# Antibody Fv variants against a putative Se/S carrier protein-like domain-containing protein from Oscillospiraceae

Target sequence: MLEKRKWLLLTFYTTAGVMALERTCTQAGLPGRIVPVPRSITADCGMAWRCEPSLRQQVVPLADPNEVMGIYELEI

Starting Fv (H: heavy, L: light; each chain numbered sequentially): VH: QVQLVQSGAEVKKPGSSVKVSCKASGYTISDRSLHWVRQAPGQGLEWIGYIRLSRGSTEYNQNFKDKATITADESTNTAYMELSSLRSEDTAFYFCARVGPAFQYWGQGTTVTVSS VL: DIQLTQSPSSLSASVGDRVTMSCKSSQSEGEKIILSLWFAWYQQKPGKAPKLLIYWVNKLASGVPSRFSGSGSGTDFTLTISSLQPEDIATYYCHQGHLRPTFGGGTKLEIK

Co-folded model of the target and the binder:
Amino acid sequence: MLEKRKWLLLTFYTTAGVMALERTCTQAGLPGRIVPVPRSITADCGMAWRCEPSLRQQVVPLADPNEVMGIYELEI
Amino acid sequence: QVQLVQSGAEVKKPGSSVKVSCKASGYTISDRSLHWVRQAPGQGLEWIGYIRLSRGSTEYNQNFKDKATITADESTNTAYMELSSLRSEDTAFYFCARVGPAFQYWGQGTTVTVSS
Amino acid sequence: DIQLTQSPSSLSASVGDRVTMSCKSSQSEGEKIILSLWFAWYQQKPGKAPKLLIYWVNKLASGVPSRFSGSGSGTDFTLTISSLQPEDIATYYCHQGHLRPTFGGGTKLEIK
């Protein structure tokens, strides 16, 4: 049923940080969604921007480096 | 503009406790995780734990779960680390650090000396 | 927990030299997690707090001279100083920030 897929996740220190990236990505036509950070990454239950790994070069420069906690490529 | 200012040096006897403060300015302490790091004399850096006030969560290095207690007070924009049951091997520099893209901001360090 | 092994433990070089030090992780990138994105380097001078030099493996922190650079992937990471200056006397630490942060043991850099 479910094939494992690689996703790009950018995790954030604050909800305001992830919402700012969502707004910027939406305005740039870069698809993604806000998801909870998987507990395998951190015990701190935060939020992440999830998108296709192929968008890494377009999305990562749009994120404020002071707001980003980490960047991951995960199979889910 | 972001600054972390720690409380002064402490000299303590074995078996007592100490509470080190880390006062933040230039940001609201609930906006980022605040970490504590130890450096014993002549040795490297060792992570102790963090607090994230916005989620009410703490996390500790296994070696410090029964030694350190990390708290914070939003009204004074200050984090605290309490070390209990002090022993001579607890003698070290203790730093607070705020996450940015990594540990971008550090306090100046607090020397805790435990001697009988 | 992830162990970081730095080498060499101490290093002596002349002003103007290209200096390289390494850090090896006990864990490589898995299919789930890319540890190289959490990798950082710090400079520490005696009596001072560490100073962030490099984050995300190869990103230069604000205010850090461009002679510093980072590289690496998988388990092997390198800090390079392209032309050593007298003010670069310090101990350098690598750091990984995944889950439970850990630091390498340090490389002490001295000028001949």
């Amino acid at each position: 049923m479910l094939e494992k897929r690689k996703w790009l996740l950018l995790t954030f220190y604050t909800t305001a940080g992830v919402m700012a990236l969502e707004r910027t990505c939406t305005q740039a036509g870069l698809p993604g969604r806000i998801v909870p950070v998987p507990r395998s990454i951190t015990a701190d239950c935060g939020m992440a921007w999830r998108c296709e790994p192929s968008l890494r070069q377009q999305v990562v420069p749009l994120a404020d480096p002071n707001e980003v906690m980490g960047i991951y490529e995960l199979e889910i | 503009q972001v600054q972390l200012v720690q409380s002064g040096a402490e000299v303590k006897k074995p078996g007592s406790s100490v509470k080190v403060s880390c006062k933040a300015s230039g940001y609201t302490i609930s906006d980022r995780s605040l970490h504590w790091v130890r450096q014993a004399p002549g040795q490297g850096l060792e992570w102790i734990g963090y607090i994230r006030l916005s989620r009410g969560s703490t996390e500790y290095n296994q070696n410090f779960k029964d030694k350190a207690t990390i708290t914070a007070d939003e009204s004074t924009n200050t984090a605290y680390m309490e070390l209990s049951s002090l022993r001579s091997e607890d003698t070290a520099f203790y730093f607070c650090a705020r996450v940015g893209p990594a540990f971008q901001y550090w306090g100046q360090g607090t020397t805790v000396t435990v001697s009988s | 927990d992830i162990q970081l092994t730095q080498s060499p433990s101490s290093l002596s070089a002349s002003v103007g030299d290209r200096v390289t030090m390494s850090c090896k992780s006990s864990q490589s990138e898995g299919e789930k997690i890319i540890l190289s994105l959490w990798f950082a380097w710090y400079q520490q001078k005696p009596g001072k707090a560490p100073k962030l030099l490099i984050y995300w493996v190869n990103k230069l922190a604000s205010g850090v001279p461009s002679r510093f650079s980072g590289s690496g992937s998988g388990t092997d990471f390198t800090l390079t100083i392209s032309s050593l200056q007298p003010e670069d006397i310090a101990t350098y630490y690598c750091h990984q920030g995944h889950l439970r942060p850990t630091f390498g043991g340090g490389t002490k850099l001295e000028i001949k």

All structures and effects described here are model predictions, untested by experiment.

## H:p.Asp31Pro/H:p.Arg32Trp/H:p.Arg52His/L:p.Glu31Asp

With these four swaps, predicted binding is weaker than for the starting design, which remains the current lead. In the lead, H:Arg32 (CDR-H1) and H:Arg52 (CDR-H2) form salt bridges with target Glu67 and Asp44, respectively, while H:Asp31 and L:Glu31 only graze the target. The candidate cannot be placed reliably. Losing both arginines is a plausible cause, but no swap is isolated.

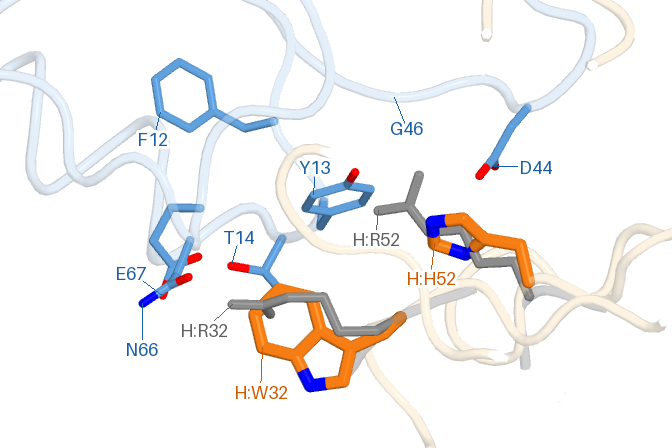
H:p.Arg52His and H:p.Arg32Trp overlaid on the lead's pose near target Tyr13, Asp44 and Glu67, with old side chains gray, new ones orange and target residues blue. Only one of the repeated predictions is pictured each time, with dashes for its possible hydrogen bonds; the text goes by what most predictions agree on, which may be fewer bonds.

## L:p.Leu35Lys

This CDR-L1 swap outperforms the starting design in silico and becomes the current lead. L:Leu35 has no persistent contact. The lysine lies against target Glu73, a strand residue, forming a salt bridge and a main-chain hydrogen bond. Charge pairing probably outweighs any repulsion from nearby target Arg56.

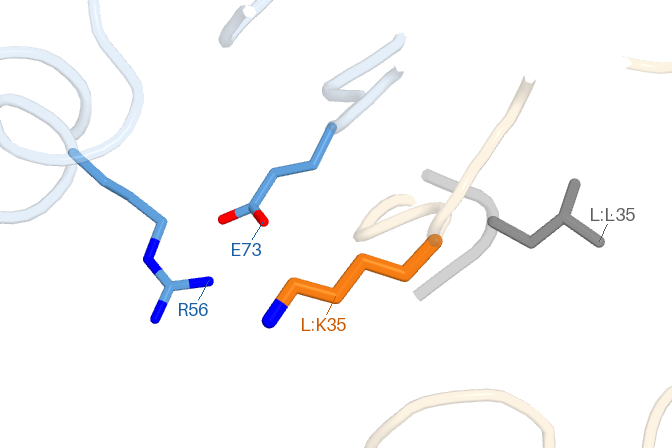
L:p.Leu35Lys near target Arg56 and Glu73, with the old binder overlaid on the new pose.

## H:p.Gly100Leu

Leucine at this CDR-H3 position makes the candidate much less likely to bind, by the model, and is discarded. H:Gly100 only brushes target Pro65 and Asn66, and the variant has no dependable placement. The loop may need glycine's small size or backbone freedom.

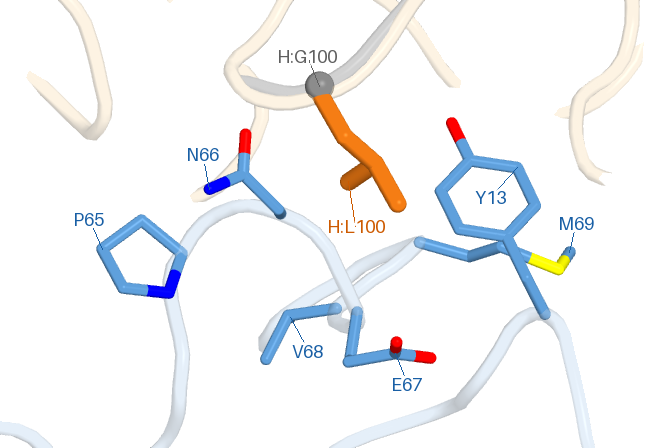
H:p.Gly100Leu overlaid on the lead's pose near target Pro65 and Asn66.

## L:p.Leu37Tyr

The modelled interaction gets stronger with this CDR-L1 swap, which is carried forward. L:Leu37 rests on target Arg56 and Ile71 and pairs with the Ile71 backbone. Tyrosine preserves these contacts, extends the packing to target Glu73, and hydrogen-bonds to Arg56 and Glu73. A ring tipped with a hydroxyl seems well suited to this partly hydrophobic, partly charged patch.

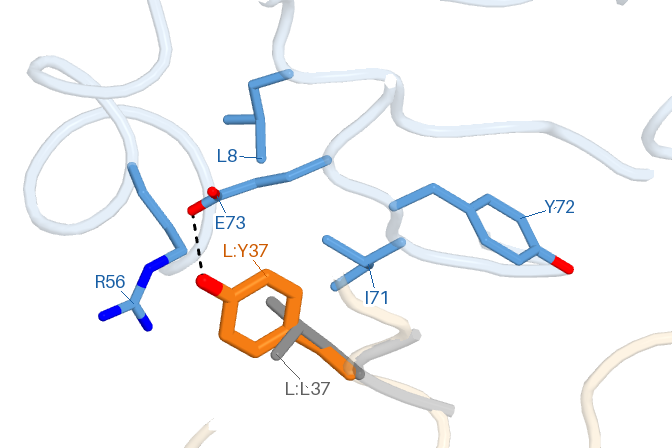
L:p.Leu37Tyr with target Arg56, Ile71 and Glu73.

## H:p.Arg52Asn/L:p.Trp38Tyr/L:p.His98Thr/L:p.Leu99Gly

Together these swaps give stronger predicted binding, and all four enter the current lead. H:Asn52 trades arginine's hydrogen bond to the target Tyr13 backbone for hydrogen bonding to target Asp44, which H:Ser33 and H:Tyr50 now also engage. L:Tyr38 lies on target Met69 and Gly70, whereas tryptophan hydrogen-bonded to the Met69 backbone.

In CDR-L3, L:Thr98 keeps histidine's contacts with target Tyr72, and L:Gly99 replaces packing on target Ile41 with a main-chain hydrogen bond. Smaller side chains may allow a closer approach, though individual contributions are unresolved.

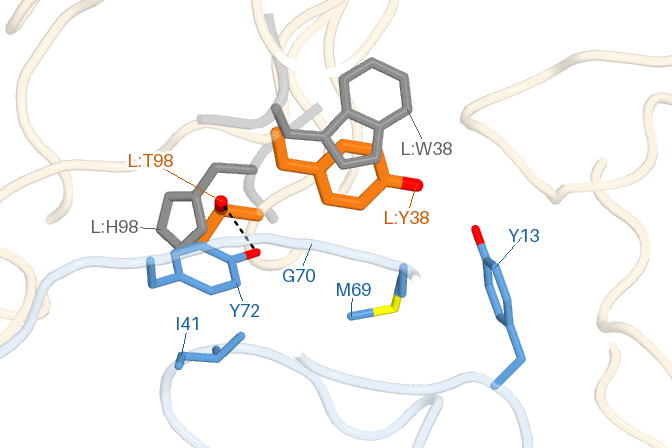
L:p.Trp38Tyr and L:p.His98Thr with target Met69, Gly70 and Tyr72.

## H:p.Arg55Ser/L:p.Lys35Leu

This pair underperforms by a wide margin in silico and is not kept. H:Arg55 (CDR-H2) hydrogen-bonds to the backbone of target Ala43 and leans on Cys45, whereas the short serine scarcely reaches target Asp44. Returning to L:Leu35 forfeits the contacts with target Glu73. That reversal undoes an earlier gain and probably contributes, but the serine's share is unknown.

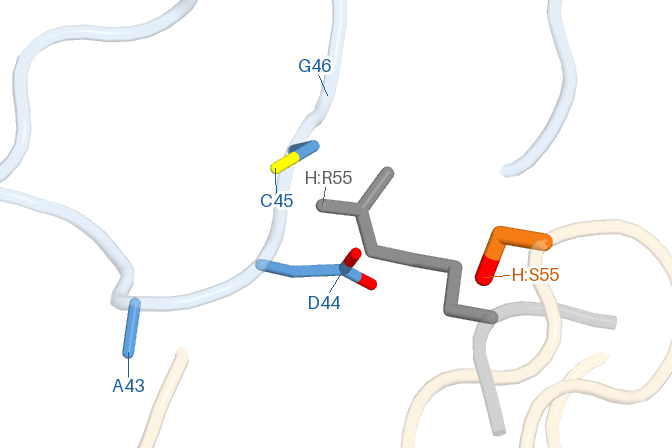
H:p.Arg55Ser near target Ala43, Asp44 and Cys45.

## H:p.Arg55Trp/L:p.Lys35Ala

Predicted binding is far weaker for this candidate, so the current lead stands. H:Trp55 spreads over target Thr14, Thr15, Gly46 and Met47 and hydrogen-bonds to the Tyr13 backbone, while H:Asn52 loses its bonds to target Asp44. L:Ala35 keeps lysine's packing and main-chain bond with target Glu73. Broader packing may not make up for removing two positive charges near acidic target residues, although the swaps cannot be separated.

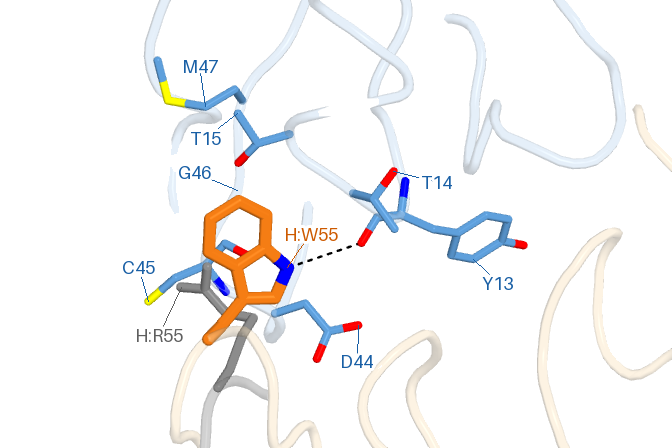
H:p.Arg55Trp with target Tyr13, Thr14, Thr15, Gly46 and Met47.

## L:p.Tyr37Pro

With proline here the modelled interaction gets much weaker, and tyrosine stays. The contacts with target Arg56, Ile71 and Glu73 give way to packing on Tyr72 alone, and L:Lys32 loses its main-chain bond to target Glu75. Proline has no backbone NH and restricts the chain's shape, so it probably disrupts the pairing of CDR-L1 with the target strand.

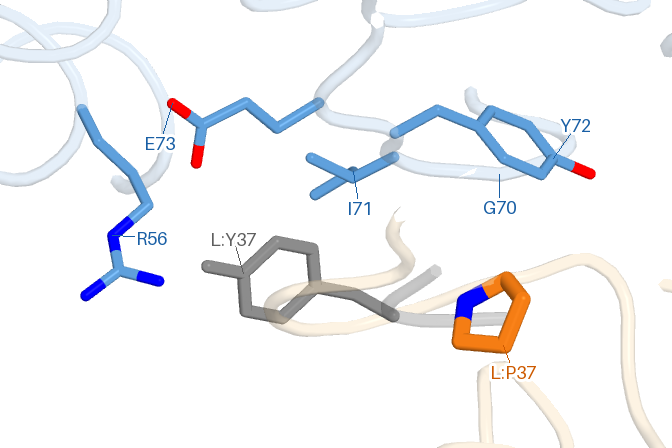
L:p.Tyr37Pro near target Arg56, Ile71, Tyr72 and Glu73.

## H:p.Arg32Glu

The charge reversal is far less likely to bind, by the model, and is dropped. H:Arg32 lies on target Tyr13, hydrogen-bonds to the Asn66 backbone and forms a salt bridge with Glu67. Glutamate retains only a glancing contact with Tyr13, and CDR-H2 loses bonds to the target's Ala43 and Asp44 backbones. The lost contacts, perhaps compounded by repulsion from Glu67, plausibly explain the decline.

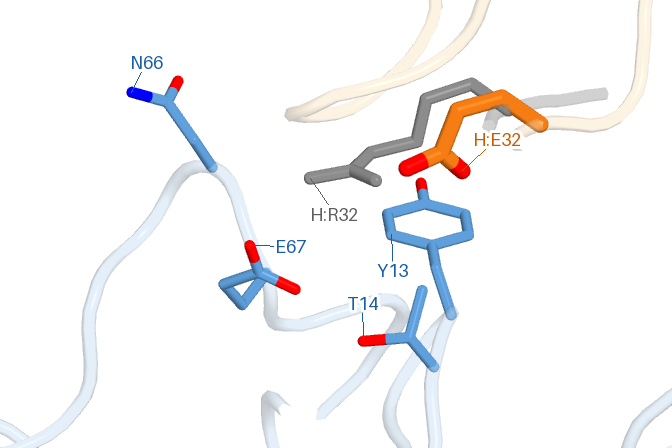
H:p.Arg32Glu near target Tyr13, Asn66 and Glu67.

## H:p.Pro101Ile/L:p.Ser36Ile

The two isoleucines outperform the current lead in silico, and both are retained. H:Pro101 (CDR-H3) rests on target Pro65, but its replacement has no lasting contact. L:Ile36 (CDR-L1) meets target Tyr72 as serine did, with more hydrophobic surface to offer the ring.

The binder also repositions. H:Arg32 gives up its salt bridge with target Glu67 and lies against Asn66, H:Tyr50 meets target Tyr13, and H:Arg55 meets target Thr14. The gain could come from either swap or from the rearrangement as a whole.

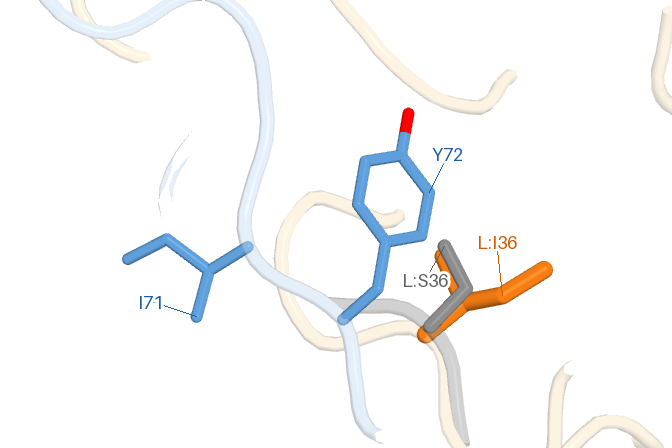
L:p.Ser36Ile with target Ile71 and Tyr72.

## L:p.Gly97Ser

Serine at this CDR-L3 position leaves predicted binding much weaker, so glycine is kept. L:Gly97 just skims target Met69 and Tyr72. Serine adds a hydrogen bond to the Met69 backbone, but L:Asp1, L:Ile2 and L:Ile33 lose contacts with target Ala43, Tyr72 and Ser40, respectively. Even a small side chain may disturb how the light chain sits.

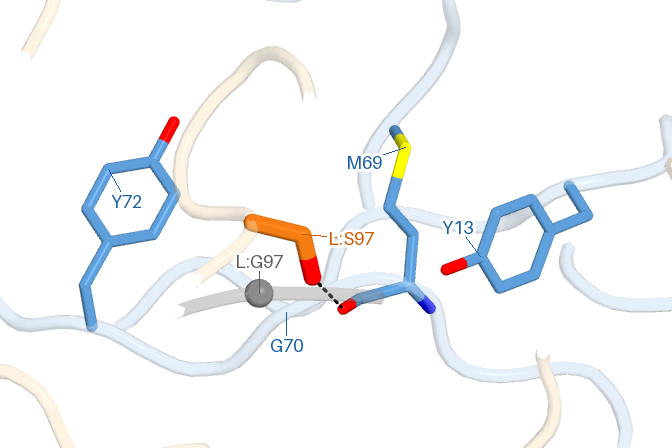
L:p.Gly97Ser near target Met69, Gly70 and Tyr72.

## H:p.Val99Ile/L:p.Ile36Tyr

This candidate falls far short of the current lead in silico and is set aside. H:Ile99 (CDR-H3) presses on target Tyr13, which valine hardly reaches, and L:Tyr36 stays on target Tyr72. The binder moves, so that H:Arg32 regains its salt bridge with target Glu67 while H:Arg55 loses its own, and H:Tyr50 leaves Tyr13. These exchanges do not clearly explain so large a drop.

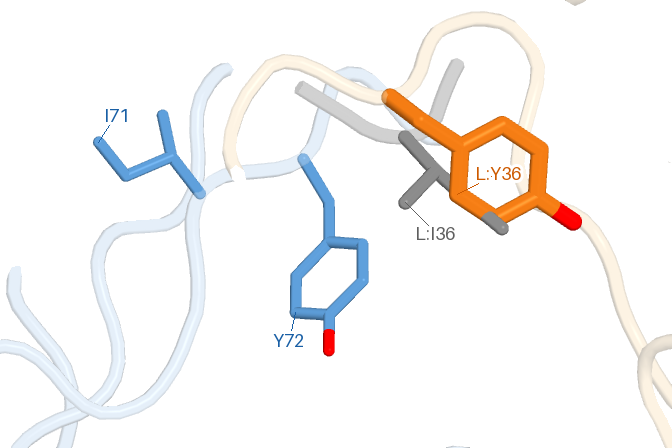
L:p.Ile36Tyr with target Ile71 and Tyr72.

## L:p.Tyr38Asp/L:p.Gly99Leu

Predicted binding is essentially unchanged by these swaps, and the current lead is retained. L:Tyr38 covers target Val68 through Ile71, whereas aspartate covers only Gly70 and Ile71 but hydrogen-bonds to the Ile71 backbone. L:Gly99 and L:Leu99 both make only marginal contact. The binder shifts, and H:Arg32 again pairs with target Glu67. New polar bonds may offset lost packing, or the two swaps may cancel.

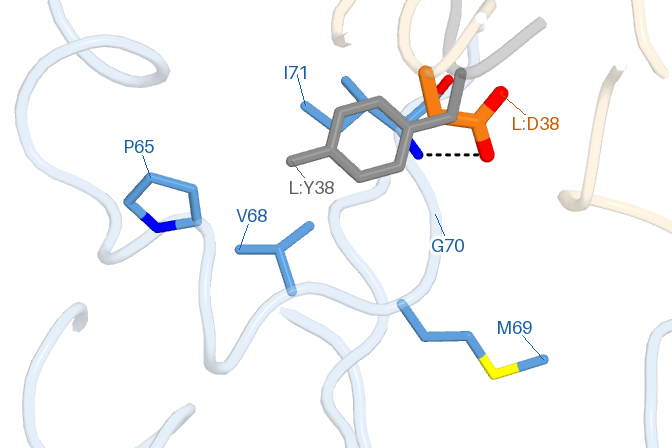
L:p.Tyr38Asp near target Val68, Met69, Gly70 and Ile71.

## L:p.Tyr37Leu

Restoring leucine makes the modelled interaction weaker, so the lead keeps tyrosine. Leucine still sits on target Arg56 and Ile71 and pairs with the Ile71 backbone, but the hydrogen bond to Arg56 and the packing on target Tyr72 disappear. Tyrosine's advantage in both backgrounds suggests that its ring and hydroxyl add to what the backbone provides.

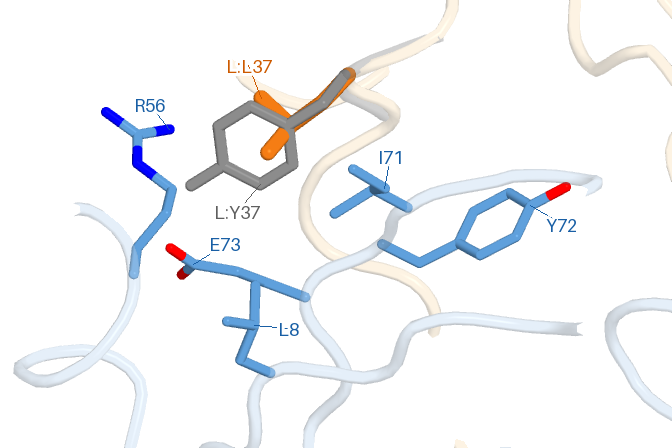
L:p.Tyr37Leu with target Arg56, Ile71 and Tyr72.

## H:p.Arg32Asn/L:p.Tyr37Gln

By the model, this candidate is much less likely to bind, and neither swap is adopted. In the lead, H:Arg32 lies against and hydrogen-bonds to target Asn66, while L:Tyr37 engages target Arg56, Ile71 and Tyr72. No reliable arrangement emerges for the variant. The amides can hydrogen-bond but lack arginine's charge and reach or tyrosine's ring, and either loss could be responsible.

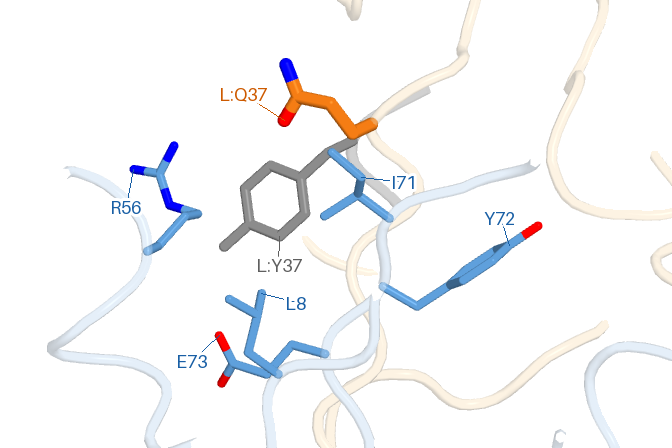
L:p.Tyr37Gln overlaid on the lead's pose near target Arg56, Ile71 and Tyr72.

## Final design

The best design carries H:p.Arg52Asn/H:p.Pro101Ile/L:p.Leu35Lys/L:p.Ser36Ile/L:p.Leu37Tyr/L:p.Trp38Tyr/L:p.His98Thr/L:p.Leu99Gly. Its predicted binding is far stronger than that of the starting design, and its interface is modelled with confidence.

Final Fv: VH: QVQLVQSGAEVKKPGSSVKVSCKASGYTISDRSLHWVRQAPGQGLEWIGYINLSRGSTEYNQNFKDKATITADESTNTAYMELSSLRSEDTAFYFCARVGIAFQYWGQGTTVTVSS VL: DIQLTQSPSSLSASVGDRVTMSCKSSQSEGEKIIKIYYFAWYQQKPGKAPKLLIYWVNKLASGVPSRFSGSGSGTDFTLTISSLQPEDIATYYCHQGTGRPTFGGGTKLEIK

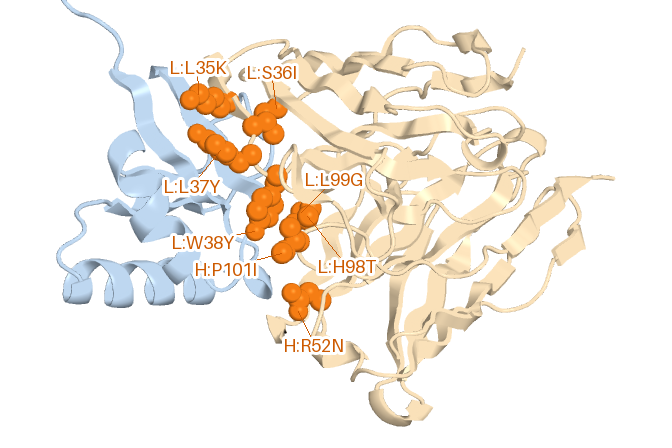
The whole final complex, with the target pale blue, the binder pale orange and side chains that differ from the start as orange spheres.

## What the predictions favor

The predictions favor a CDR-L1 that runs along the target strand from Met69 to Ile76, making main-chain hydrogen bonds to Ile71, Glu73 and Glu75. The best-supported side chains are lysine at L:35, pairing with target Glu73, and tyrosine at L:37, covering target Ile71 and bonding to Arg56. Isoleucines at L:33, L:34 and L:36 supply hydrophobic packing, although none is tested alone. L:38 appears more tolerant.

Elsewhere, the small polar L:Thr98 hydrogen-bonds to target Tyr13 and the backbone of Val68 and Met69, H:Tyr50 rests on Tyr13, and L:Arg100 pairs with target Asp44. Arginine is favored at H:32, beside target Asn66, and probably at H:55, which pairs with target Glu67 but is only replaced alongside L:Lys35.

The model disfavors proline at L:37, glutamate at H:32, and the side chains tried in place of H:Gly100 and L:Gly97. An added local contact is not enough if the surrounding ones are lost.